The target is FAD-dependent thymidylate synthase from Negativicutes; the sequence may cover only one domain of it.

Target sequence: MIKLLSITPNYMEILQTAAGQCYQKNCPAGVIEHIIEAGHLSVLEHCSATFELDCSISVLLQITRHRHLSFTVQSSRGSELTSFYHTNNNALNVSLNEQMHNYSKLLASGGMSFEEAAYMLPKAAKYKLVVTGNFRAWFEYLPKRLCHRAQQEHQDIAAGIKTILAAEAPEIFNRNFMSCDHCSEWGCNFHV

Starting nanobody, with residues numbered sequentially along each chain: QVQLQESGGGLEQPGGSLRLSCATSGVDVSIYNVGWYRQAPGKQRELVATFLKGGTEVYADFVEGRFTISRDNAKNTVYLQMNGLRPEDTAVYYCHAWREDRRTGSREEYWGQGTQVTVSS

In silico complex, binder last:
């Protein structure tokens, strides 16, 4: 699940005004594309977007390494986790479901803390989080996690974030963030 | 020859419910991102919800937990369950299917003809 909680209203007016300070002149809407193409991404820092999402601990550890994003994460020490990332393997999904059920049964026994029971949680157990970034932070995040070298779950989350941002701020985010034709990654097996 | 056929639109009362269906043909629905946009008169087309091919559900903020998107791979169909309908939900609802070209990032996309949803005041 990915849900937009907020995005800067009137973002084009804000970005055009900020661009005007840099160029010391009145800037039309078309200048934003020029600024992006020239690599002047600091203008994008004046707008932001906030999402609510859930993801496995694996993706949580990955996304929280993006230093320009801000996070508030559901704690397994203070609340019960109730869902897991469903894989393409049915036998694994059956095992994950049983493991989540056994975790819930331990909590229901009444003698175990959330923190203690959390030792049972599989890596696929989902955490809810709120994440905020400015437009530059999202602009730089998307190519890193849309890349086919990223874990599939994280690619899907990045695709969902892009879907929302491209709908809400198309001038900024309705663009190609994937560029395997110009990739310099050594030994990549995903280039075609 | 990808085709998207919407159904389930109509007239409803405030607080009522509708279930929209988008039947896809010519492709396997599991390899596309499939979802819904809406356009009210005089407004721009806006995202409602998308079911990503990997199973992630994406919702616009105005949905506020009232709508649920789902996919049935066996029927090649995506559904939008709309509950707690409000007069401001009145719009033409379009099914949208898309995927990115892996090499270029260019978008392959398809639109349905739309189905009218009307919520009386």
């Amino acid at each position: 699940m990915i849900k937009l909680l907020s995005i800067t209203p009137n973002y084009m007016e804000i970005l055009q005004t900020a661009a005007g300070q840099c160029y010391q002149k009145n800037c039309p809407a078309g200048v934003i594309e020029h600024i992006i193409e020239a690599g002047h991404l600091s203008v994008l820092e004046h707008c932001s977007a906030t999402f609510e999402l859930d993801c496995s601990i694996s993706v949580l550890l990955q996304i929280t390494r993006h230093r320009h994003l801000s996070f508030t994460v559901q704690s397994s020490r203070g609340s019960e986790l109730t869902s897991f990332y469903h894989t393409n393997n049915n036998a694994l999904n059956v095992s994950l479901n049983e493991q989540m059920h056994n975790y819930s049964k331990l909590l229901a026994s009444g003698g175990m803390s959330f923190e203690e029971a959390a030792y049972m949680l599989p890596k696929a157990a989902k955490y809810k989080l709120v994440v905020t970034g400015n437009f530059r932070a999202w602009f730089e995040y998307l190519p890193k996690r849309l890349c086919h070298r990223a874990q599939q779950e994280h690619q899907d989350i990045a695709a969902g974030i892009k879907t929302i941002l491209a709908a809400e701020a198309p001038e900024i985010f309705n663009r190609n963030f994937m560029s395997c034709d110009h990739c310099s990654e050594w030994g990549c097996n995903f280039h075609v | 020859q990808v085709q998207l056929q919407e159904s389930g639109g109509g007239l409803e009362q405030p607080g009522g419910s509708l279930r929209l269906s988008c039947a896809t043909s010519g492709v396997d629905v599991s390899i596309y991102n499939v979802g819904w946009y809406r356009q009210a008169p005089g407004k721009q087309r806006e995202l409602v919800a998308t079911f990503l091919k990997g199973g992630t559900e994406v919702y616009a903020d105005f949905v506020e937990g009232r709508f649920t998107i789902s996919r049935d791979n066996a029927k090649n169909t995506v559904y939008l369950q709309m509950n707690g309908l409000r007069p401001e939900d009145t719009a033409v609802y379009y099914c949208h299917a898309w995927r990115e070209d892996r090499r270029t990032g260019s978008r392959e996309e398809y639109w349905g003809q739309g189905t009218q949803v009307t919520v009386s005041s």

Every structure and every outcome below was computed, not measured, so laboratory experiments could give a different picture of binding.

## Trial 1: residue 54

The first substitution put asparagine in place of Gly54, in the second binding loop (CDR2) of the nanobody. It came out behind the starting design in the prediction, so the starting design remained the current lead. Gly54 had made only marginal contact with the target's Asp156. With asparagine there, the model did not settle on a reliable placement, so the new contacts cannot be read. A likely reason is size: glycine has no side chain, and asparagine adds one where the loop runs close to the target.

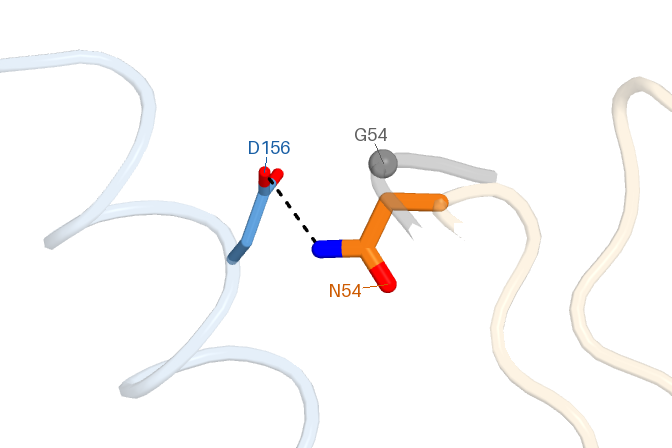
Asparagine in place of Gly54, with the old side chain in gray, the new one in orange and the target's Asp156 in blue. The close-ups each come from a single predicted structure, whose polar contacts are dashed; a bond that most other predictions lack is treated as absent in the text.

## Trial 2: residue 103

Leucine in place of Arg103, in the third binding loop (CDR3), was predicted to be tolerated: computed binding stayed about level, and the lead was unchanged. Arg103 had rested against the target's Val192. Leucine made only light contact with Cys180, His191 and Val192. Elsewhere, the binder's Leu52 gained contact with Asp156 while Leu47 lost Ala167. The arginine's charge was not paired with any target residue in this pose, which may be why losing it cost so little.

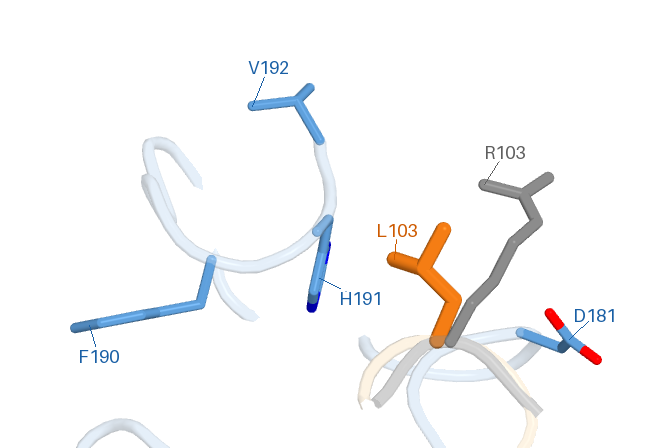
Leucine in place of Arg103, shown with the target's Asp181, Phe190, His191 and Val192.

## Trial 3: residue 58

Next came tryptophan in place of Val58, in CDR2. Computed binding went down, and the lead stayed as it was. Valine had sat against the target's Gly160 and Ile164, a small nonpolar side chain on a small nonpolar patch. The tryptophan variant gave no dependable pose, so its contacts are unknown. The far larger side chain probably did not fit in the space valine had filled.

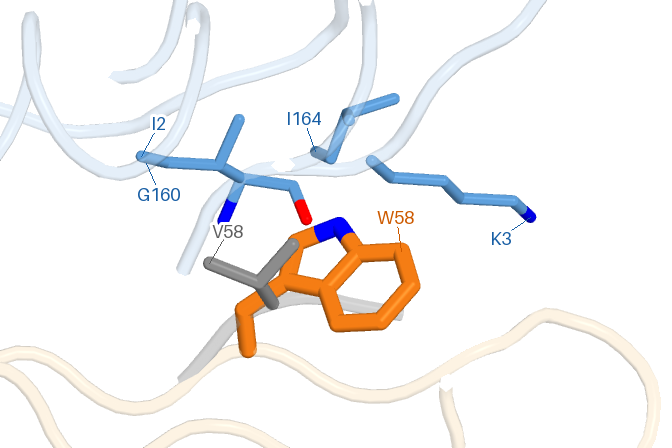
Tryptophan in place of Val58, shown with the target's Ile2, Lys3, Gly160 and Ile164.

## Trial 4: residue 52

Lysine in place of Leu52, also in CDR2, was predicted to be damaging, and the starting design was kept. Leu52 had lain against the target's Ala159. Once lysine was introduced, the model could not place the binder with any certainty. The plainest inference is that a charged side chain was a poor replacement for a nonpolar one beside alanine.

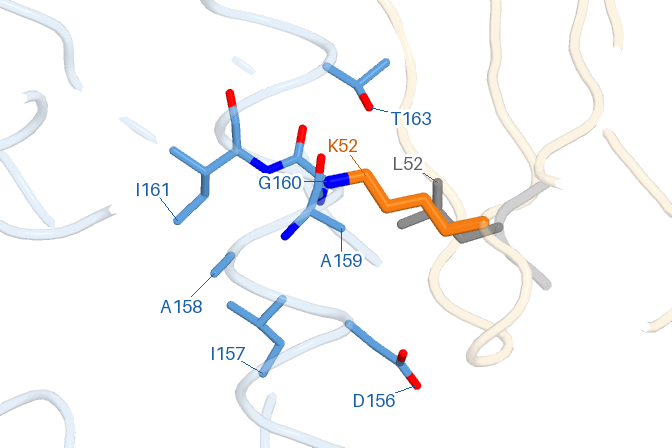
Lysine in place of Leu52, with the variant laid onto the earlier design's pose, near the target's Asp156 to Ile161 and Thr163.

## Trial 5: residue 102

Serine in place of Arg102, in CDR3, was predicted to boost binding by a large margin, and it became the current lead. Arg102 had been in contact with the target's His148; Ser102 held no steady contact of its own. The whole pose shifted. Leu52 now reached Asp156 and Gly160, and Lys53 met Gln152, while the backbone hydrogen bonds from Glu57 and Tyr59 to Ile2 were lost, as was Val58's contact with Gly160. Removing a long, charged side chain may have let the binder settle differently, though the contacts do not prove it.

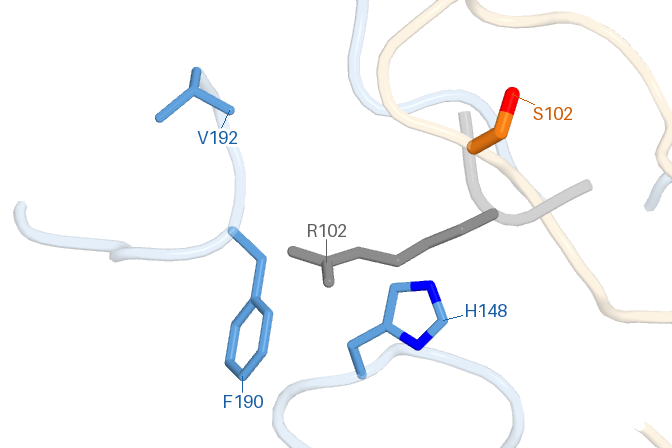
Serine in place of Arg102, shown with the target's His148, Phe190 and Val192.

## Trial 6: residue 108

With Ser102 in the lead, the next substitution was threonine in place of Glu108, near the end of CDR3. It fell far behind in the prediction and was dropped. Neither the glutamate nor the threonine held a steady contact with the target, so any effect was indirect. Glu57 and Tyr59 regained their backbone hydrogen bonds to Ile2, and Ser102 touched His148, but Leu52 lost Asp156 and Lys53 lost both Gln152 and its hydrogen bond to Gln155. These changes do not fully explain so large a drop.

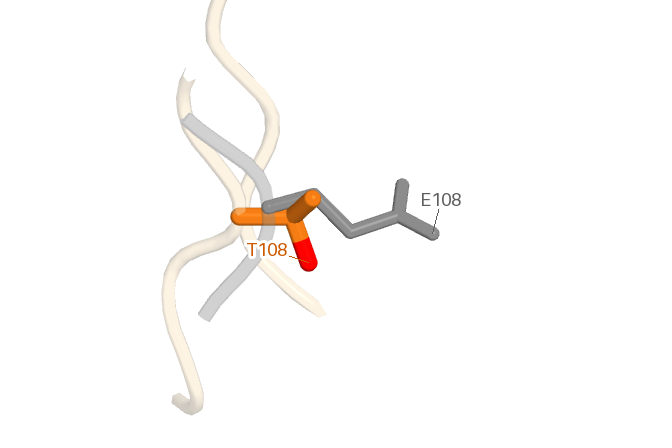
Threonine in place of Glu108, with the old binder laid onto the new pose and no target residue close enough to be drawn.

## Trial 7: residue 98

Phenylalanine in place of Trp98, in CDR3, was predicted to diminish binding, and the Ser102 design stayed in the lead. The tryptophan had covered the target's Ala159 and the side chain of Lys162. Phenylalanine managed only a slight touch on Thr163. Lys53 also lost its contacts with Gln152 and Gln155, and Glu100 lost Leu146, although Glu57, Val58 and Ser102 each gained a contact. Both residues are aromatic, so the smaller size of phenylalanine is the likelier cause.

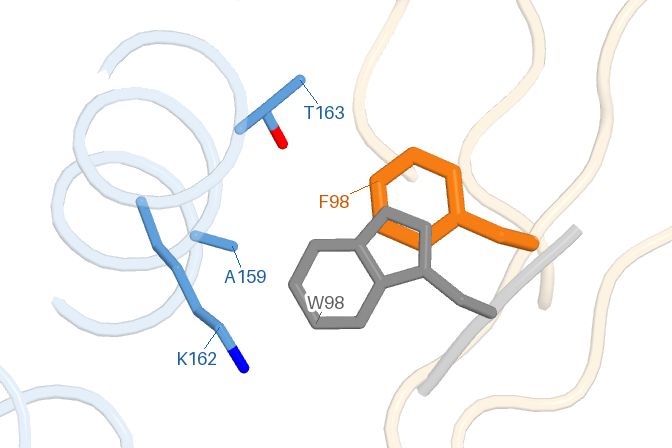
Phenylalanine in place of Trp98, shown with the target's Ala159, Lys162 and Thr163.

## Trial 8: residue 100

Isoleucine in place of Glu100, in CDR3, was predicted to be severely damaging; the lead did not change. Glu100 had been a hub. Its side chain formed a salt bridge with the target's Lys162 and hydrogen bonds to the backbone of Phe177 and Met178, its own backbone bonded to His148, and it also lay against Leu146, Asn176 and Met178. The isoleucine variant had no trustworthy pose. Isoleucine has neither the charge to pair with Lys162 nor a polar group for those hydrogen bonds, which probably accounts for much of the loss.

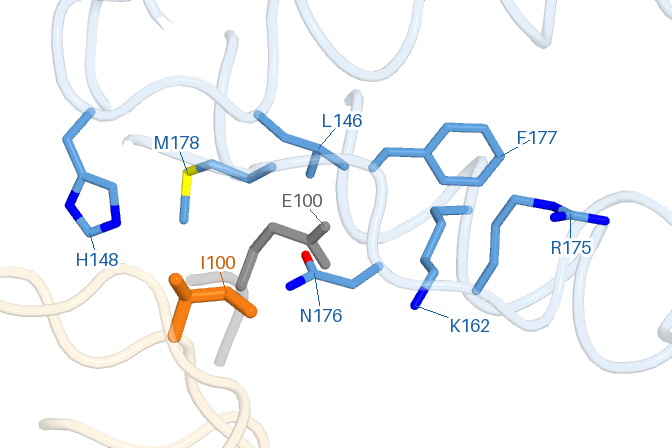
Isoleucine in place of Glu100, shown with the target's Leu146, His148, Lys162 and Arg175 to Met178.

## Trial 9: residue 58

Threonine in place of Val58 sent computed binding sharply down, and the substitution was not kept. In the lead, Val58 rested on the target's Ile164; Thr58 met Ile2 instead. Trp98 lost both Ala159 and Lys162, Lys53 lost its hydrogen bond to Gln155, and Ser102 gained Met178. Threonine is close to valine in size but carries a polar hydroxyl group, which may suit the nonpolar surface of Ile164 less well.

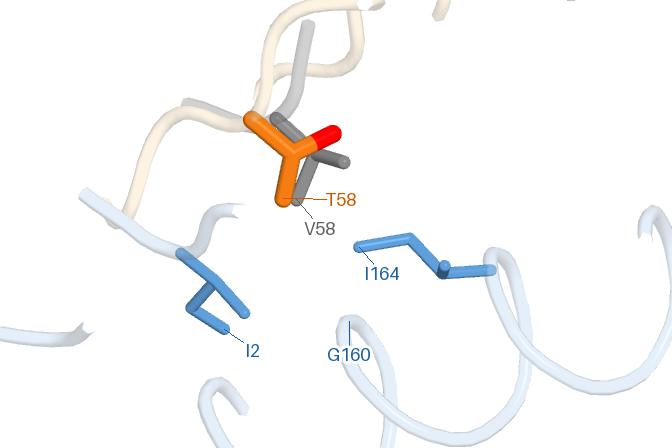
Threonine in place of Val58, shown with the target's Ile2, Gly160 and Ile164.

## Trial 10: residue 101

Glycine in place of Asp101, beside Ser102 in CDR3, came out far ahead in the prediction and became the new lead. Asp101 had sat against the target's Met178. Gly101 instead made a backbone hydrogen bond to Asn176, and the backbone of Thr104 gained one to Asp181. A charged side chain had little to gain from nonpolar methionine, and removing it may have let the loop come into better register with the target.

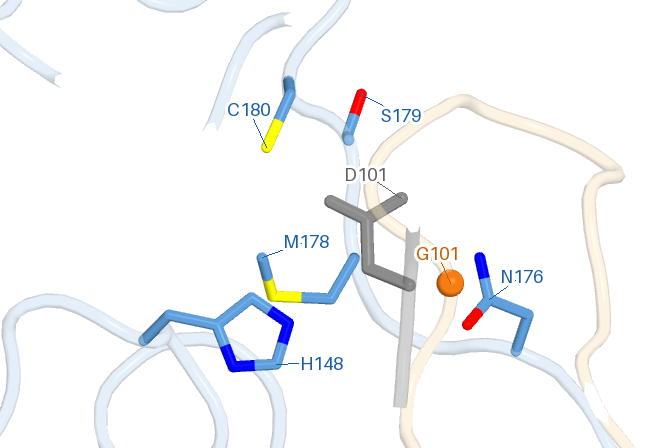
Glycine in place of Asp101, shown with the target's His148, Asn176 and Met178 to Cys180.

## Trial 11: residue 54

The lead now carried Gly101 and Ser102. Serine in place of Gly54 was predicted to be strongly damaging, and the lead held. Gly54 had given a backbone hydrogen bond to the target's Asp156. Ser54 still bonded to Asp156, now through its side chain, but the neighboring backbone bonds from Gly55 and Thr56 to the same residue disappeared, as did Lys53's bond to Gln155. Thr50 gained contact with Thr163. Even a small side chain seems to have disturbed this close approach of backbone to target.

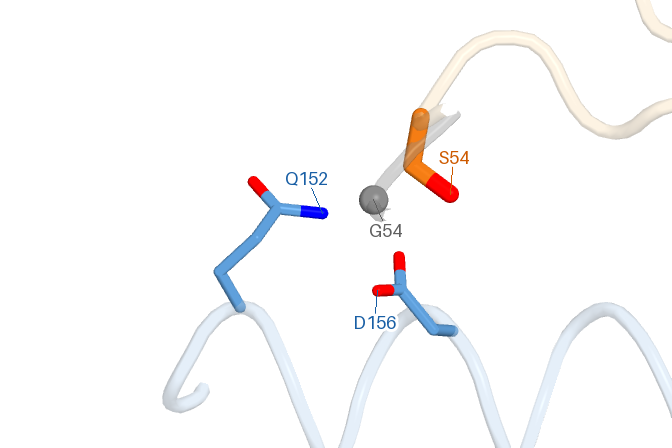
Serine in place of Gly54, shown with the target's Gln152 and Asp156.

## Trial 12: residue 53

Serine in place of Lys53, in CDR2, left computed binding about where it was, and the lead was retained. Lys53 had lain along the target's Gln152 and Gln155, with a hydrogen bond to Gln155. The shorter serine bonded to Gln152 instead, and Arg103 picked up contact with His191. One polar side chain replaced another beside polar glutamines, which may be why the exchange was neutral.

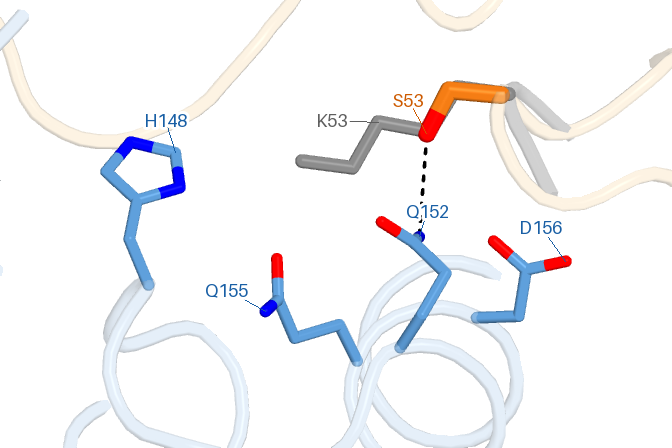
Serine in place of Lys53, shown with the target's His148, Gln152, Gln155 and Asp156.

## Trial 13: residue 108

Threonine in place of Glu108 was tried again, this time with Gly101 present. It was predicted to be tolerated, with no real change, and the lead stayed. Glu108 still lacked a steady target contact, and Thr108 made only a faint one with Asn176. Arg103 gained a contact and a hydrogen bond with the target's His191. The effect of this substitution evidently depended on the rest of the design, but the contacts do not show why.

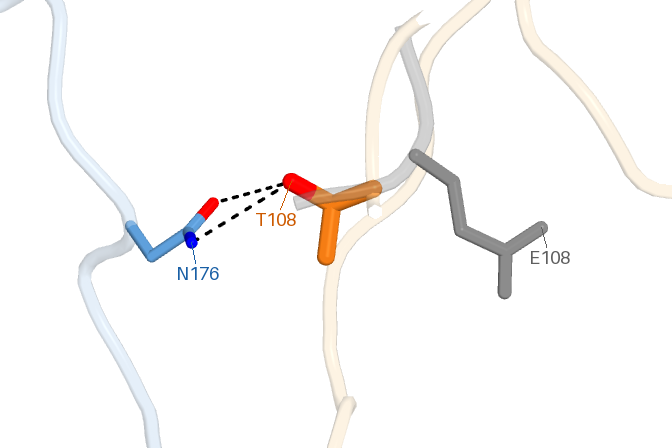
Threonine in place of Glu108 in the design carrying Gly101, shown with the target's Asn176.

## Trial 14: residue 98

Phenylalanine in place of Trp98 also returned, and computed binding dropped by a large margin. The lead was unchanged. As before, tryptophan's contacts with the target's Ala159 and Lys162 gave way to a faint one with Thr163. This time Glu100 suffered too, losing Asn176, Phe177 and its hydrogen bond to the backbone of Phe177. The result again fits a need for tryptophan's larger aromatic surface.

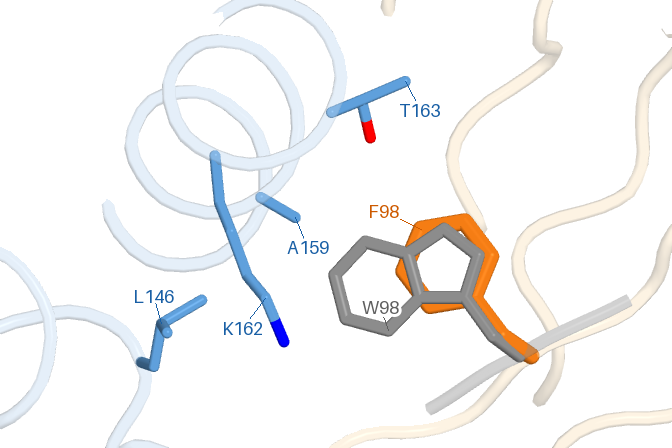
Phenylalanine in place of Trp98 in the design carrying Gly101, shown with the target's Leu146, Ala159, Lys162 and Thr163.

## Trial 15: residue 31

Threonine in place of Ile31, in the first binding loop (CDR1), made no clear difference to predicted binding, and the lead was kept. Neither side chain held a steady contact with the target, which fits the neutral result. Glu100 did lose contact with Asn176 and Phe177, along with a hydrogen bond to the backbone of Met178, yet the prediction barely registered it.

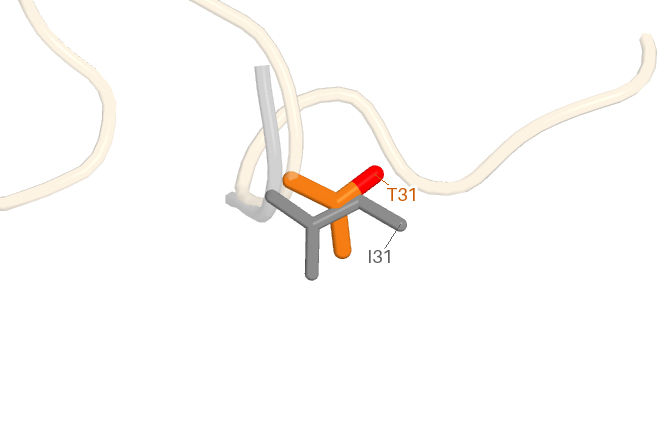
Threonine in place of Ile31, with no target residue close enough to be drawn.

## Trial 16: residue 52

Valine in place of Leu52 came out behind in the prediction, and the lead stood. Leu52 had spanned the target's Asp156, Ala159 and Gly160; Val52 kept the first two and lost Gly160. The backbone bonds from Gly55 and Thr56 to Asp156 went as well, along with Lys53's bond to Gln155, while Thr50 and Val58 gained contacts with Thr163 and Gly160. Valine is nonpolar but shorter, so it probably filled the space less completely.

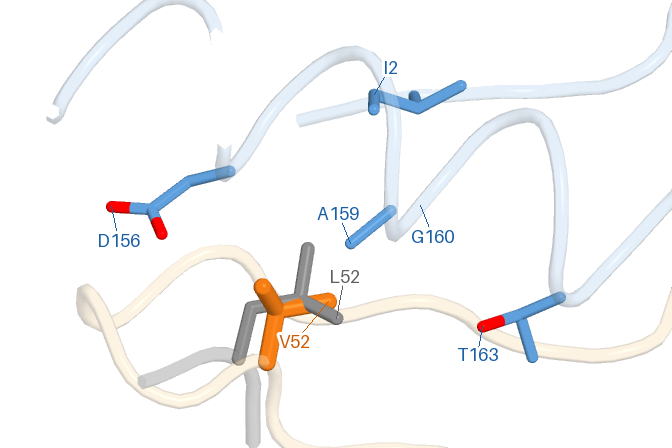
Valine in place of Leu52, shown with the target's Ile2, Asp156, Ala159, Gly160 and Thr163.

## Trial 17: residue 103

Lysine in place of Arg103 was predicted to be tolerated, neither helping nor hurting, so the lead did not move. In this design Arg103 formed a salt bridge with the target's Asp181, and its side chain bonded to the backbone of Val192. Lys103 kept the backbone hydrogen bond to Asn176 and stayed against Asp181, but the bond to Val192 was gone. Glu100 lost some contacts as well. The retained positive charge near Asp181 may have helped keep the balance.

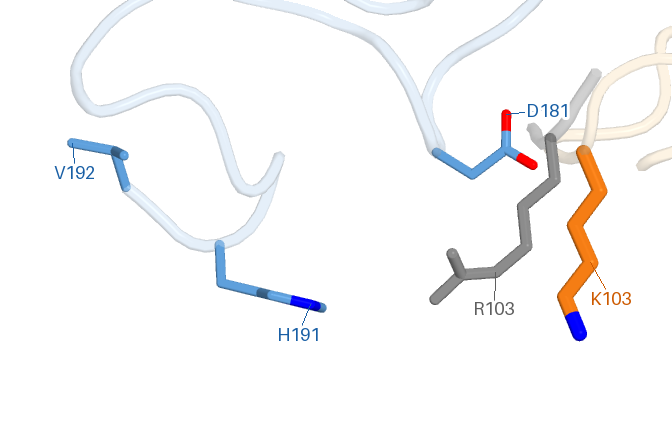
Lysine in place of Arg103, shown with the target's Asp181, His191 and Val192.

## Trial 18: residue 107

Leucine in place of Arg107, late in CDR3, left computed binding essentially level, and the lead was not replaced. The arginine side chain had hydrogen-bonded to both the backbone and the side chain of the target's Asn174. Leucine gave up those bonds but lay against Asn174 and Arg175, while Glu100 lost Phe177. The new contacts may have offset the lost bonds.

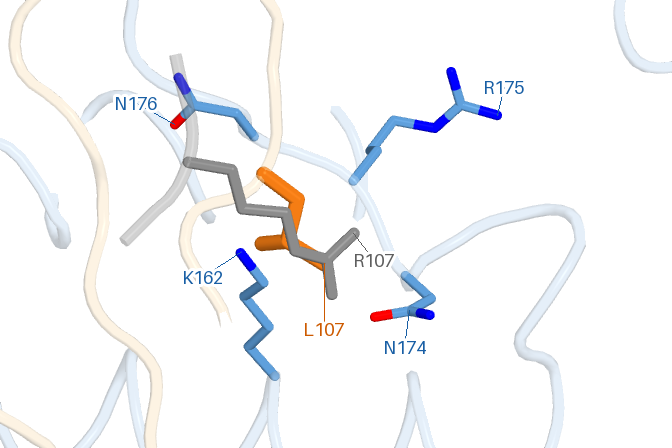
Leucine in place of Arg107, shown with the target's Lys162 and Asn174 to Asn176.

## The final design

The best design overall was the one from Trial 10, carrying serine in place of Arg102 and glycine in place of Asp101. It was predicted to bind far better than the starting nanobody.

Final sequence: QVQLQESGGGLEQPGGSLRLSCATSGVDVSIYNVGWYRQAPGKQRELVATFLKGGTEVYADFVEGRFTISRDNAKNTVYLQMNGLRPEDTAVYYCHAWREGSRTGSREEYWGQGTQVTVSS

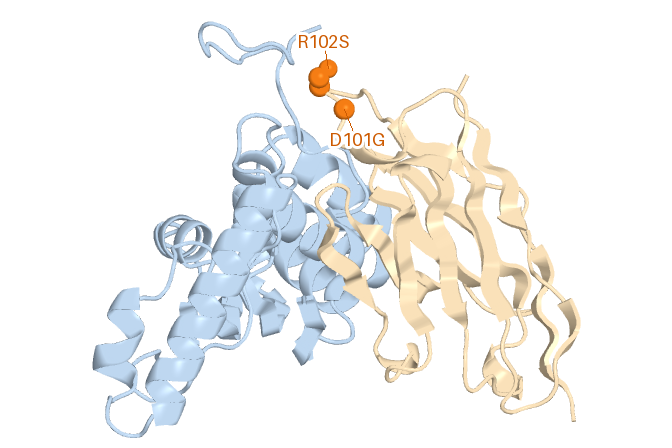
The whole final complex, with the target in pale blue, the binder in pale orange and the side chains that differ from the start as orange spheres.

## What this target wants from a binder

The predictions favor a binder that meets the target's helical surface, from Gln152 to Ile164, with a snug CDR2 and a large aromatic residue from CDR3. Position 52 calls for leucine: charged lysine and shorter valine both fell behind. Position 58 calls for a compact, nonpolar valine, since bulky tryptophan and polar threonine both lost ground. Position 54 is best left as glycine, because asparagine and serine were each predicted to be damaging. Position 98 needs tryptophan over Ala159 and Lys162; phenylalanine failed in two versions of the design.

Glu100 appears to be the central polar anchor, pairing its negative charge with Lys162 and bonding to the loop at Phe177 and Met178. Only isoleucine was tested there, so another acidic or polar residue remains an open question. At the neighboring positions 101 and 102, the predictions favor small residues over the original aspartate and arginine. Each substitution helped when it was made, but glycine at 101 was tested only with serine already at 102.

Other positions look more forgiving. Residue 103 accepted leucine in the starting design and lysine in the final one, and serine at 53, leucine at 107 and threonine at 31 were all roughly neutral. Position 108 deserves caution: threonine there was strongly damaging before glycine replaced Asp101 and neutral afterward. Overall, the predictions advise against side chains added at 54, charge or lost bulk at 52, and any trimming of Trp98.